The target was the SprT-like domain-containing protein.

Target sequence: MNSPVETPYGAKVAFIRSRTAWATLFGEKPAEGVYGLCDWSGDTVCVGVFRGGLQTLCHECVHAALFILDGAGVDVTESNGEPLAYLTDFLFGKGRHALWATRACRPA

Starting nanobody (VHH), numbered sequentially along the chain: QVQLVESGGALVQPGGSLRLSCAASGFRFRMLNVRWYRQAPGKEREWVAGMLAFDGRTSYEDSVKGRFTISRDDARNTVYLQMNSLKPEDTAVYYCNVNRGGGYWGQGTQVTVSS

All structures described here were computed, and every effect on binding is a prediction drawn from them rather than a measurement.

## Variant 1

R57L/N99Y/G102N was made in the starting design, the initial reference. Binder N99 in CDR3 had hydrogen-bonded to target D39 and packed against W40, while binder R57 and G102 only grazed target V34 and G42, respectively. The variant was predicted to bind much worse and was discarded. Y99 scarcely reached either partner, and binder framework residue W47 stopped packing against target E28. Tyrosine may have been too bulky to preserve the asparagine's contacts.

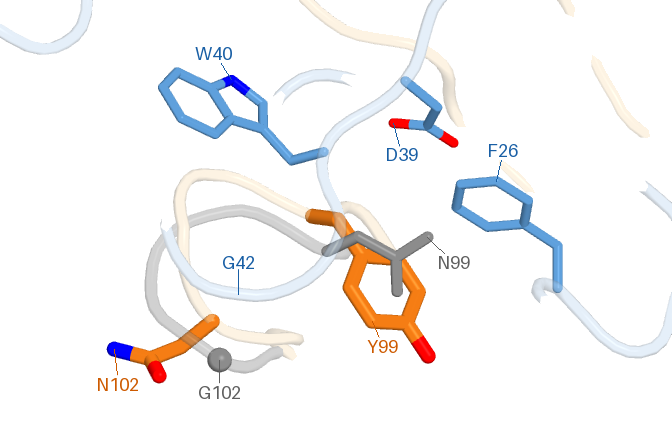
N99Y and G102N near target D39, W40 and G42, with old side chains in gray, new ones in orange and target residues in blue. Each close-up shows one of several predicted models, with close polar atoms joined by dashes; some don't hold up in repeat predictions, and the text doesn't count them.

## Variant 2

L32V/N99I/G102T replaced the same asparagine, together with binder L32 and G102, which lightly touched target W40 and G42, respectively. It ranked far worse, and no reliable pose emerged. Isoleucine cannot supply a side-chain hydrogen bond to target D39, one possible cause among the three mutations.

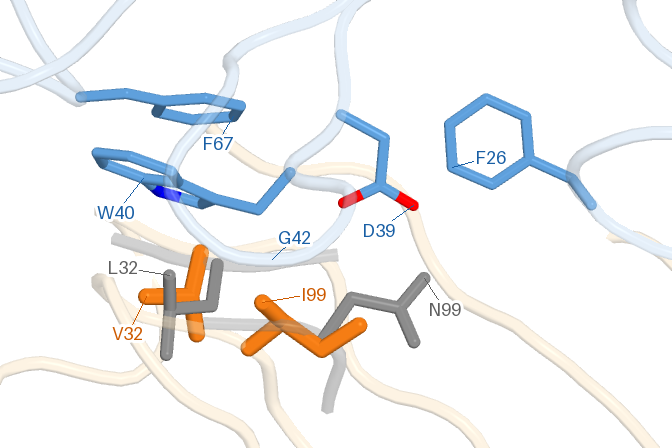
N99I and L32V with target D39, W40 and F67.

## Variant 3

G101R/G103T altered two CDR3 glycines. G101 had brushed target G42, and G103 had no stable contact. The modelled interaction became stronger, and this variant became the reference. R101 hydrogen-bonded to the target G10 backbone and packed against A11 and W40, while T103 made no lasting contact. Binder R100 gave up packing on target W40 and gained a hydrogen bond to the D70 backbone. Arginine's reach may have helped, although neither mutation was tested alone.

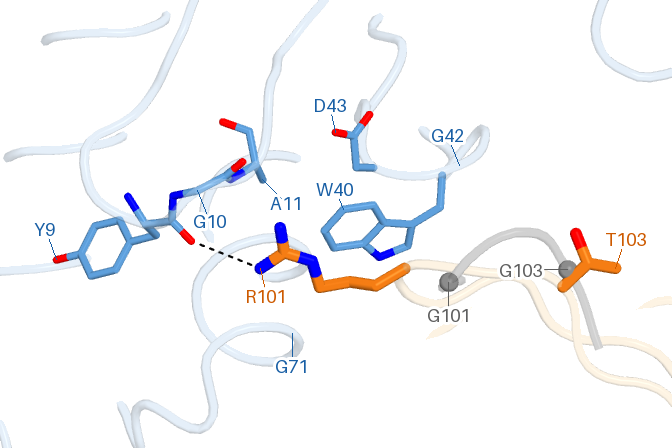
G101R and G103T with target G10, A11, W40 and G42.

## Variant 4

L32V/R101G shortened a CDR1 leucine that grazed target W40 and F67 and removed the arginine contacting target G10, A11 and W40. The pair was predicted to be neutral, so the reference was retained. V32 had no persistent contact, and G101 only skimmed target W40 and G42. Either the arginine contributed less than its contacts suggested, or L32V offset its loss.

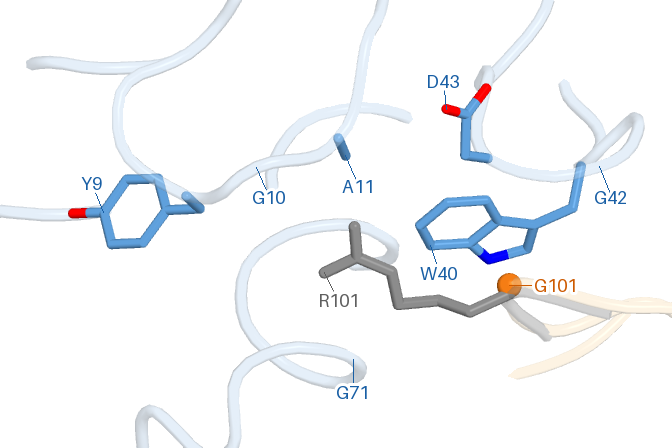
R101G beside target G10, A11, W40 and G42.

## Variant 5

A53P/F54L changed adjacent CDR2 residues. A53 had rested on target F67, and F54 on the helical target residues H63, L66 and F67. The substitutions were predicted to be strongly deleterious. P53 still packed against F67, but L54 kept only H63. Leucine probably could not cover this largely hydrophobic patch as the phenyl ring had, and proline may also have constrained the loop.

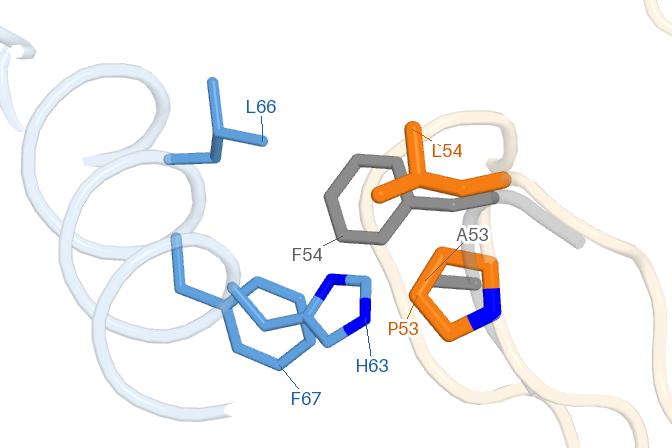
F54L and A53P against target H63, L66 and F67.

## Variant 6

In M31V/F54S, serine replaced that phenylalanine, and valine replaced a CDR1 methionine lying against target D70. This variant ranked worse than the reference. V31 maintained the D70 contact, whereas S54 packed only on target H63. Loss of nonpolar contact with target L66 and F67 was again the likeliest explanation.

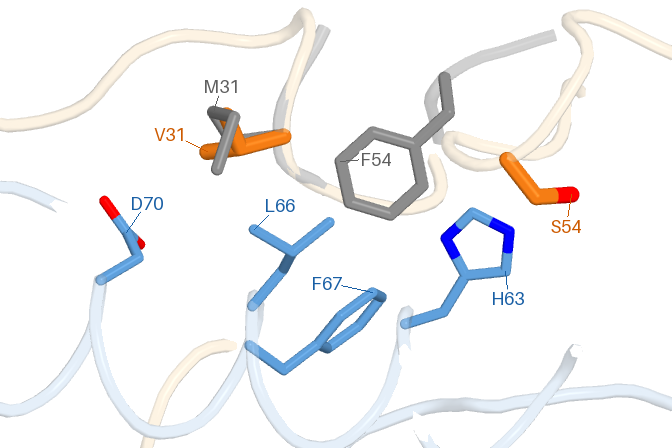
F54S and M31V with target H63, L66, F67 and D70.

## Variant 7

R30S/V34T/R57A involved two CDR1 residues and one in CDR2, none in steady contact with the target. Predicted binding was essentially unchanged, and the mutations were not adopted. The replacements also stayed clear of the target, suggesting that neither arginine's charge was needed.

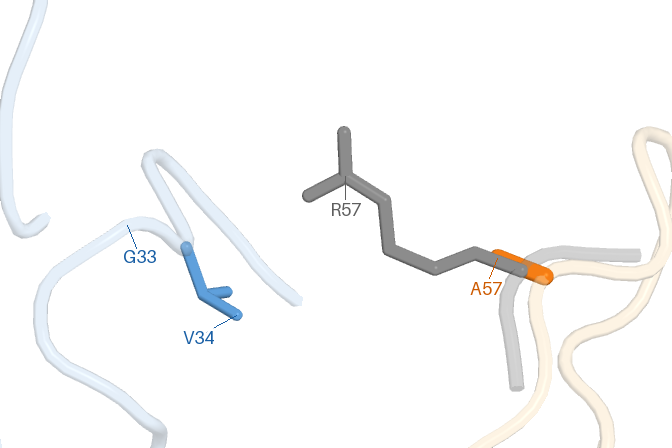
R57A near target G33 and V34.

## Variant 8

M31N/R35N/G102L replaced binder R35, which formed salt bridges with target E28 and D39, along with M31, packed against target D70, and G102, which grazed target G42. The modelled interaction became much weaker, and the binder could not be placed with confidence. Short, neutral asparagine cannot form those salt bridges, which plausibly contributed.

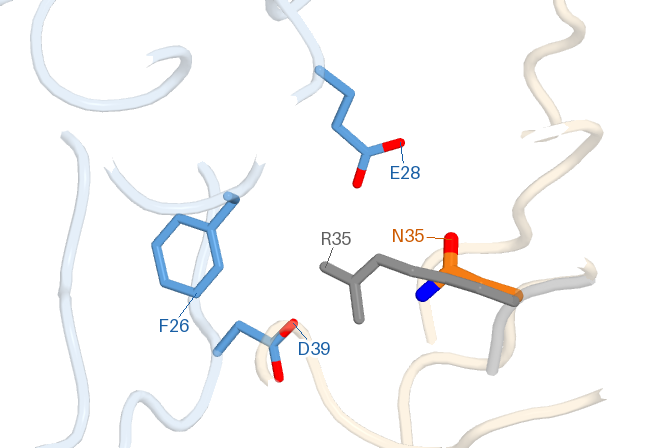
R35N with target F26, E28 and D39, with the variant laid onto the earlier design's pose.

## Variant 9

N99Y/R101V changed two CDR3 residues that both packed against target W40, with R101 also contacting target G10 and A11. The variant was predicted to bind worse. In a shifted pose, Y99 packed on target F26 and formed a backbone hydrogen bond with G42, while V101 lost contact. Binder R35 and Y37 also engaged target F26. Binder R100 returned to target W40 but lost its salt bridge and hydrogen bond to D70, so the new contacts apparently did not make up for the old.

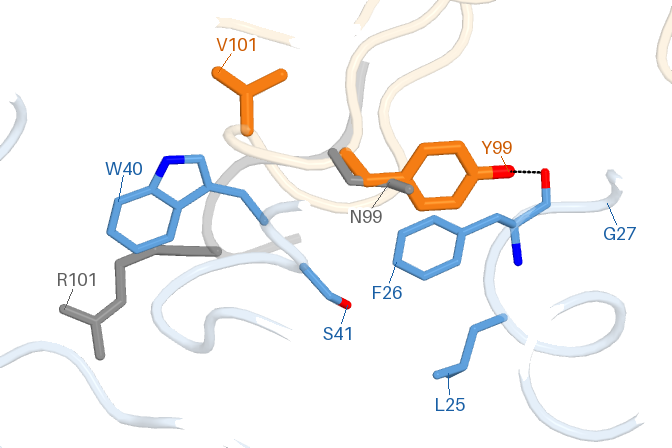
N99Y and R101V with target F26, G27 and W40, with the old binder laid onto the new pose.

## Variant 10

V34T/D55E/R101P combined mutations at two noncontacting positions with replacement of the arginine that reached target G10, A11 and W40. The combination was predicted to be deleterious. T34 and E55 made no stable contacts, and P101 retained only W40. Because glycine had been tolerated at binder position 101 alongside L32V, proline's restricted backbone may have mattered more than the missing arginine.

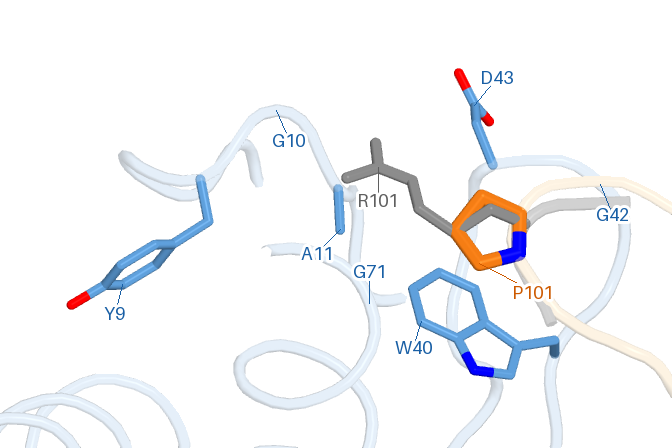
R101P with target G10, A11 and W40.

## Variant 11

L32N/F54A/R100T replaced binder L32, which brushed target W40 and F67; F54, which covered target H63, L66 and F67; and R100, which held target D70 through a salt bridge, a backbone hydrogen bond and packing. It ranked far below the reference. N32 lost contact, A54 kept only H63, and T100 merely grazed target W40 and G42. New contacts, including a salt bridge from binder R30 to target D70, apparently could not replace the aromatic packing and the grip of R100.

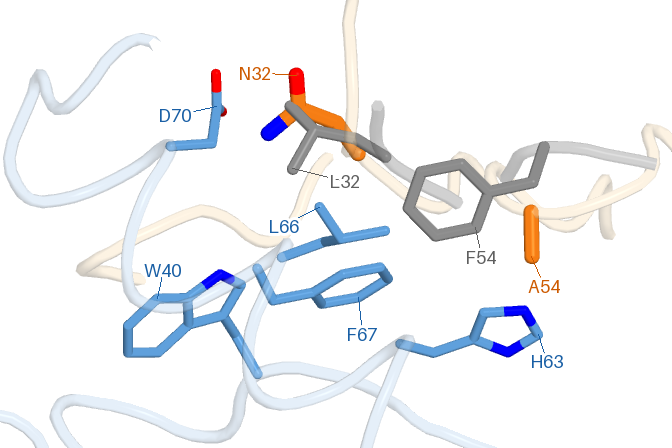
F54A and L32N with target W40, H63, L66 and F67.

## Variant 12

R35I/L52I/N99S altered three binder residues facing one target strand. R35 had paired with target D39 and the loop residue E28, L52 had packed on target L37, and N99 on target W40. Much weaker binding was predicted, with no dependable pose. Placing a hydrophobic side chain between two carboxylates was a likely liability, though its effect was not isolated.

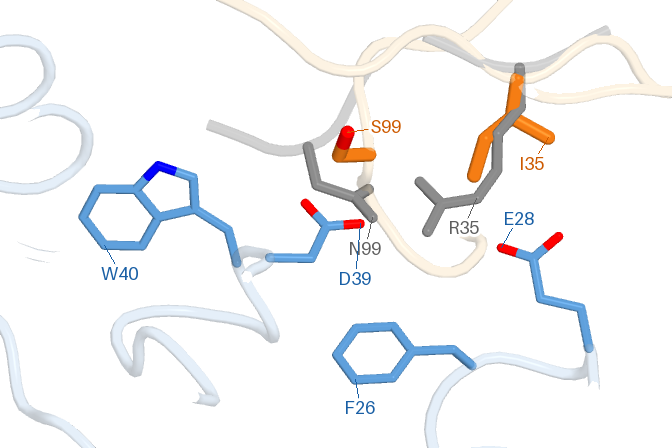
N99S and R35I with target E28, D39 and W40, with the variant laid onto the earlier design's pose.

## Variant 13

N33Y/F54L/N99M replaced a CDR1 asparagine that hydrogen-bonded to target D39 and the C38 backbone. It also changed binder F54 on the target helix and N99 against target W40. The set was predicted to be highly deleterious, and its binding mode was uncertain. Tyrosine may not have fitted where asparagine bonded closely to the strand, and F54L had already appeared in a poorly ranked variant.

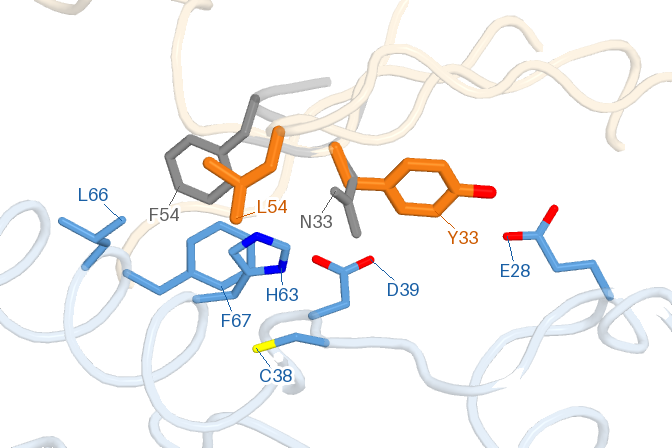
F54L and N33Y with target C38, D39, H63, L66 and F67, with the variant laid onto the earlier design's pose.

## Variant 14

R30S/L32V/R57A removed two noncontacting arginines and shortened the leucine that grazed target W40 and F67. The variant was predicted to bind better and became the new reference, retaining G101R/G103T. S30 and A57 made no steady contacts, V32 just touched target F67, and binder R101 ceased packing on target A11. These contacts did not explain the gain. Each mutation had previously appeared in a neutral variant, so the benefit may have depended on the combination.

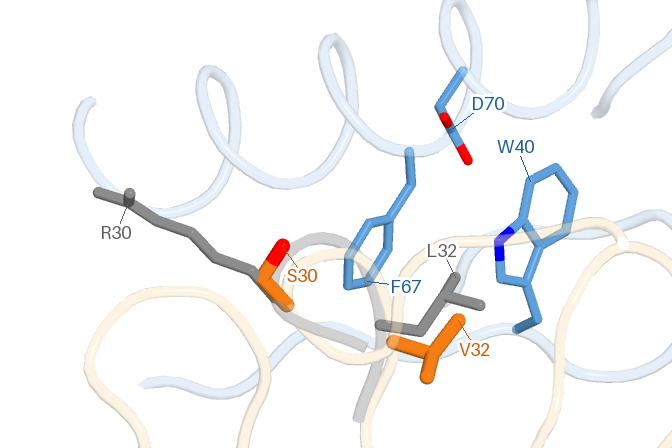
L32V and R30S near target W40, F67 and D70.

## Variant 15

M31H/R35L/R100N replaced binder M31, now packed against target L66 and D70, and the arginines paired with target E28 and D39 (R35) and D70 (R100). The modelled interaction weakened sharply, leaving no trustworthy pose. Removing both positive charges probably deprived these acidic residues of their partners.

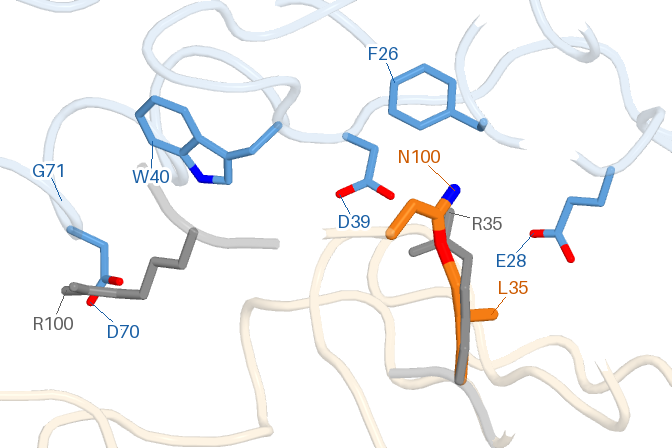
R100N and R35L with target E28, D39 and D70, with the variant laid onto the earlier design's pose.

## Variant 16

A53V/F54Y/R100V enlarged the CDR2 pair that lay on target H63, L66 and F67 and replaced the arginine bound to target D70. It was predicted to bind far worse. Y54 hydrogen-bonded to target E60 and kept H63 but left L66 and F67. V53 only grazed target F67, and V100 only W40. Binder M31 lost target L66 and D70, while other binder residues gained contacts with target F26 and G27. The binder appeared to have slipped away from much of the helix, for which any of the mutations could have been responsible.

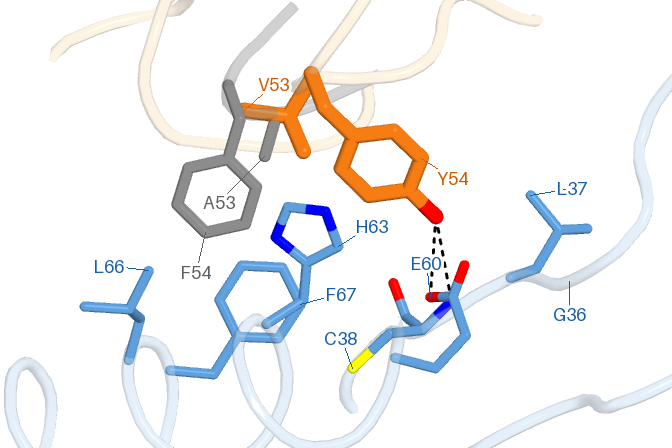
F54Y and A53V with target E60, H63, L66 and F67.

## Variant 17

D55E/A57R/R101P changed two noncontacting CDR2 residues and binder R101, which in this reference packed against target W40 and G71. The modelled interaction became weaker. E55 brushed target H63, R57 brushed G33 and V34, and P101 kept only W40. Binder R100 lost its hydrogen bond to the target D70 backbone, consistent with proline distorting CDR3, although both proline variants also carried D55E.

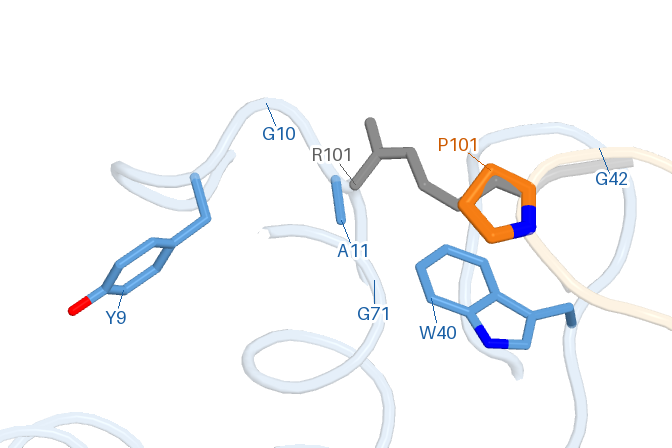
R101P with target W40, G42 and G71.

## Variant 18

M31Y/N33R/F54H replaced binder M31, on target L66 and D70; N33, hydrogen-bonded to target C38 and D39; and F54, on target H63, L66 and F67. The variant ranked much worse. Y31 preserved the methionine's contacts, and R33 formed salt bridges with target E28 and D39 but lost the C38 backbone bond. H54 retained only H63. Extra charge pairing apparently could not compensate for the lost hydrogen bond and hydrophobic packing.

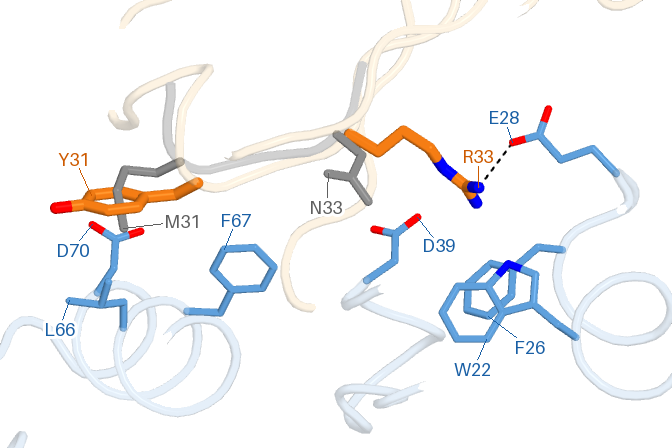
N33R and M31Y with target E28, D39, L66 and D70.

## Variant 19

V32P/R35N altered a CDR1 valine that lightly touched target F67 and the arginine bridging target E28 and D39. The pair was predicted to be severely deleterious. P32 still grazed F67, but N35 had no stable contact. Binder M31 lost target L66, R100 its hydrogen bond to the target D70 backbone, and R101 its packing on target G71. The missing salt bridges were the probable cause, possibly compounded by proline altering CDR1.

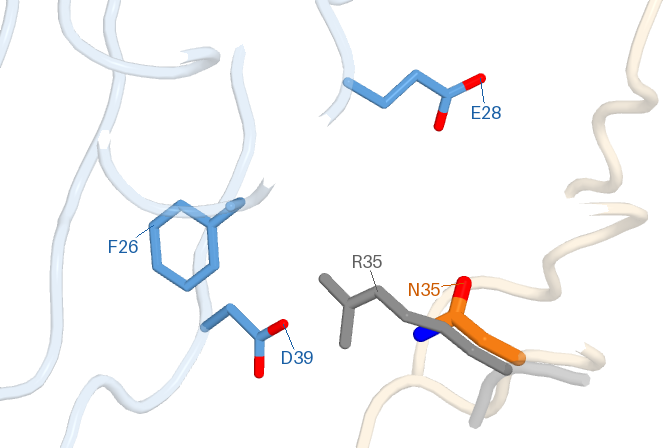
R35N with target F26, E28 and D39.

## Final design and target preferences

Variant 14 was the best design. It carried R30S/L32V/R57A/G101R/G103T and was predicted to bind far better than the starting nanobody, with a confidently modelled interface.

Final sequence: QVQLVESGGALVQPGGSLRLSCAASGFRFSMVNVRWYRQAPGKEREWVAGMLAFDGATSYEDSVKGRFTISRDDARNTVYLQMNSLKPEDTAVYYCNVNRRGTYWGQGTQVTVSS

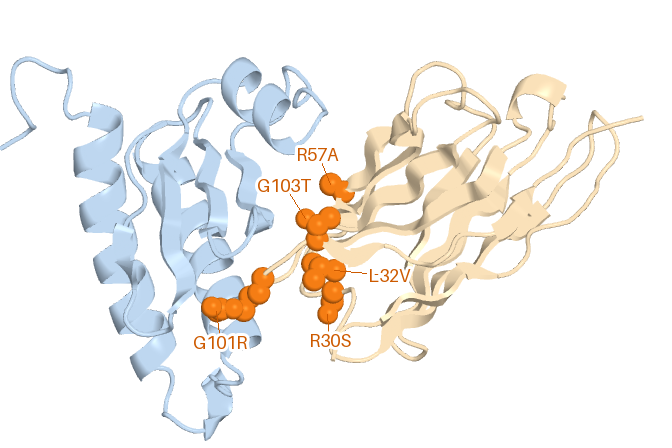
The final complex, with the target in pale blue, the binder in pale orange and side chains that differ from the start as orange spheres.

The predictions favored a binder that paired arginines with the target's acidic residues and covered its hydrophobic helical patch. Binder R35 bridged target E28 and D39, R100 held target D70, and F54 lay across target H63, L66 and F67, flanked by the small A53 and by M31. Along the target strand, compact amides were preferred at binder N33, bonded to target C38 and D39, and at N99, against target W40. Binder L52 packed on target L37, and W47 contacted target E28. Binder R101 packed on target W40 and G71, and G102 formed a backbone hydrogen bond with target G42.

Because mutations were always combined, these preferences remained inferences. The predictions argued against neutral residues at binder positions 35 and 100, bulky replacements for N33 or N99, and proline in the contacting loops. Every replacement for F54, even tyrosine or histidine, belonged to a variant that ranked worse. The predicted gains came from changes at the edge of the interface that left its central residues intact.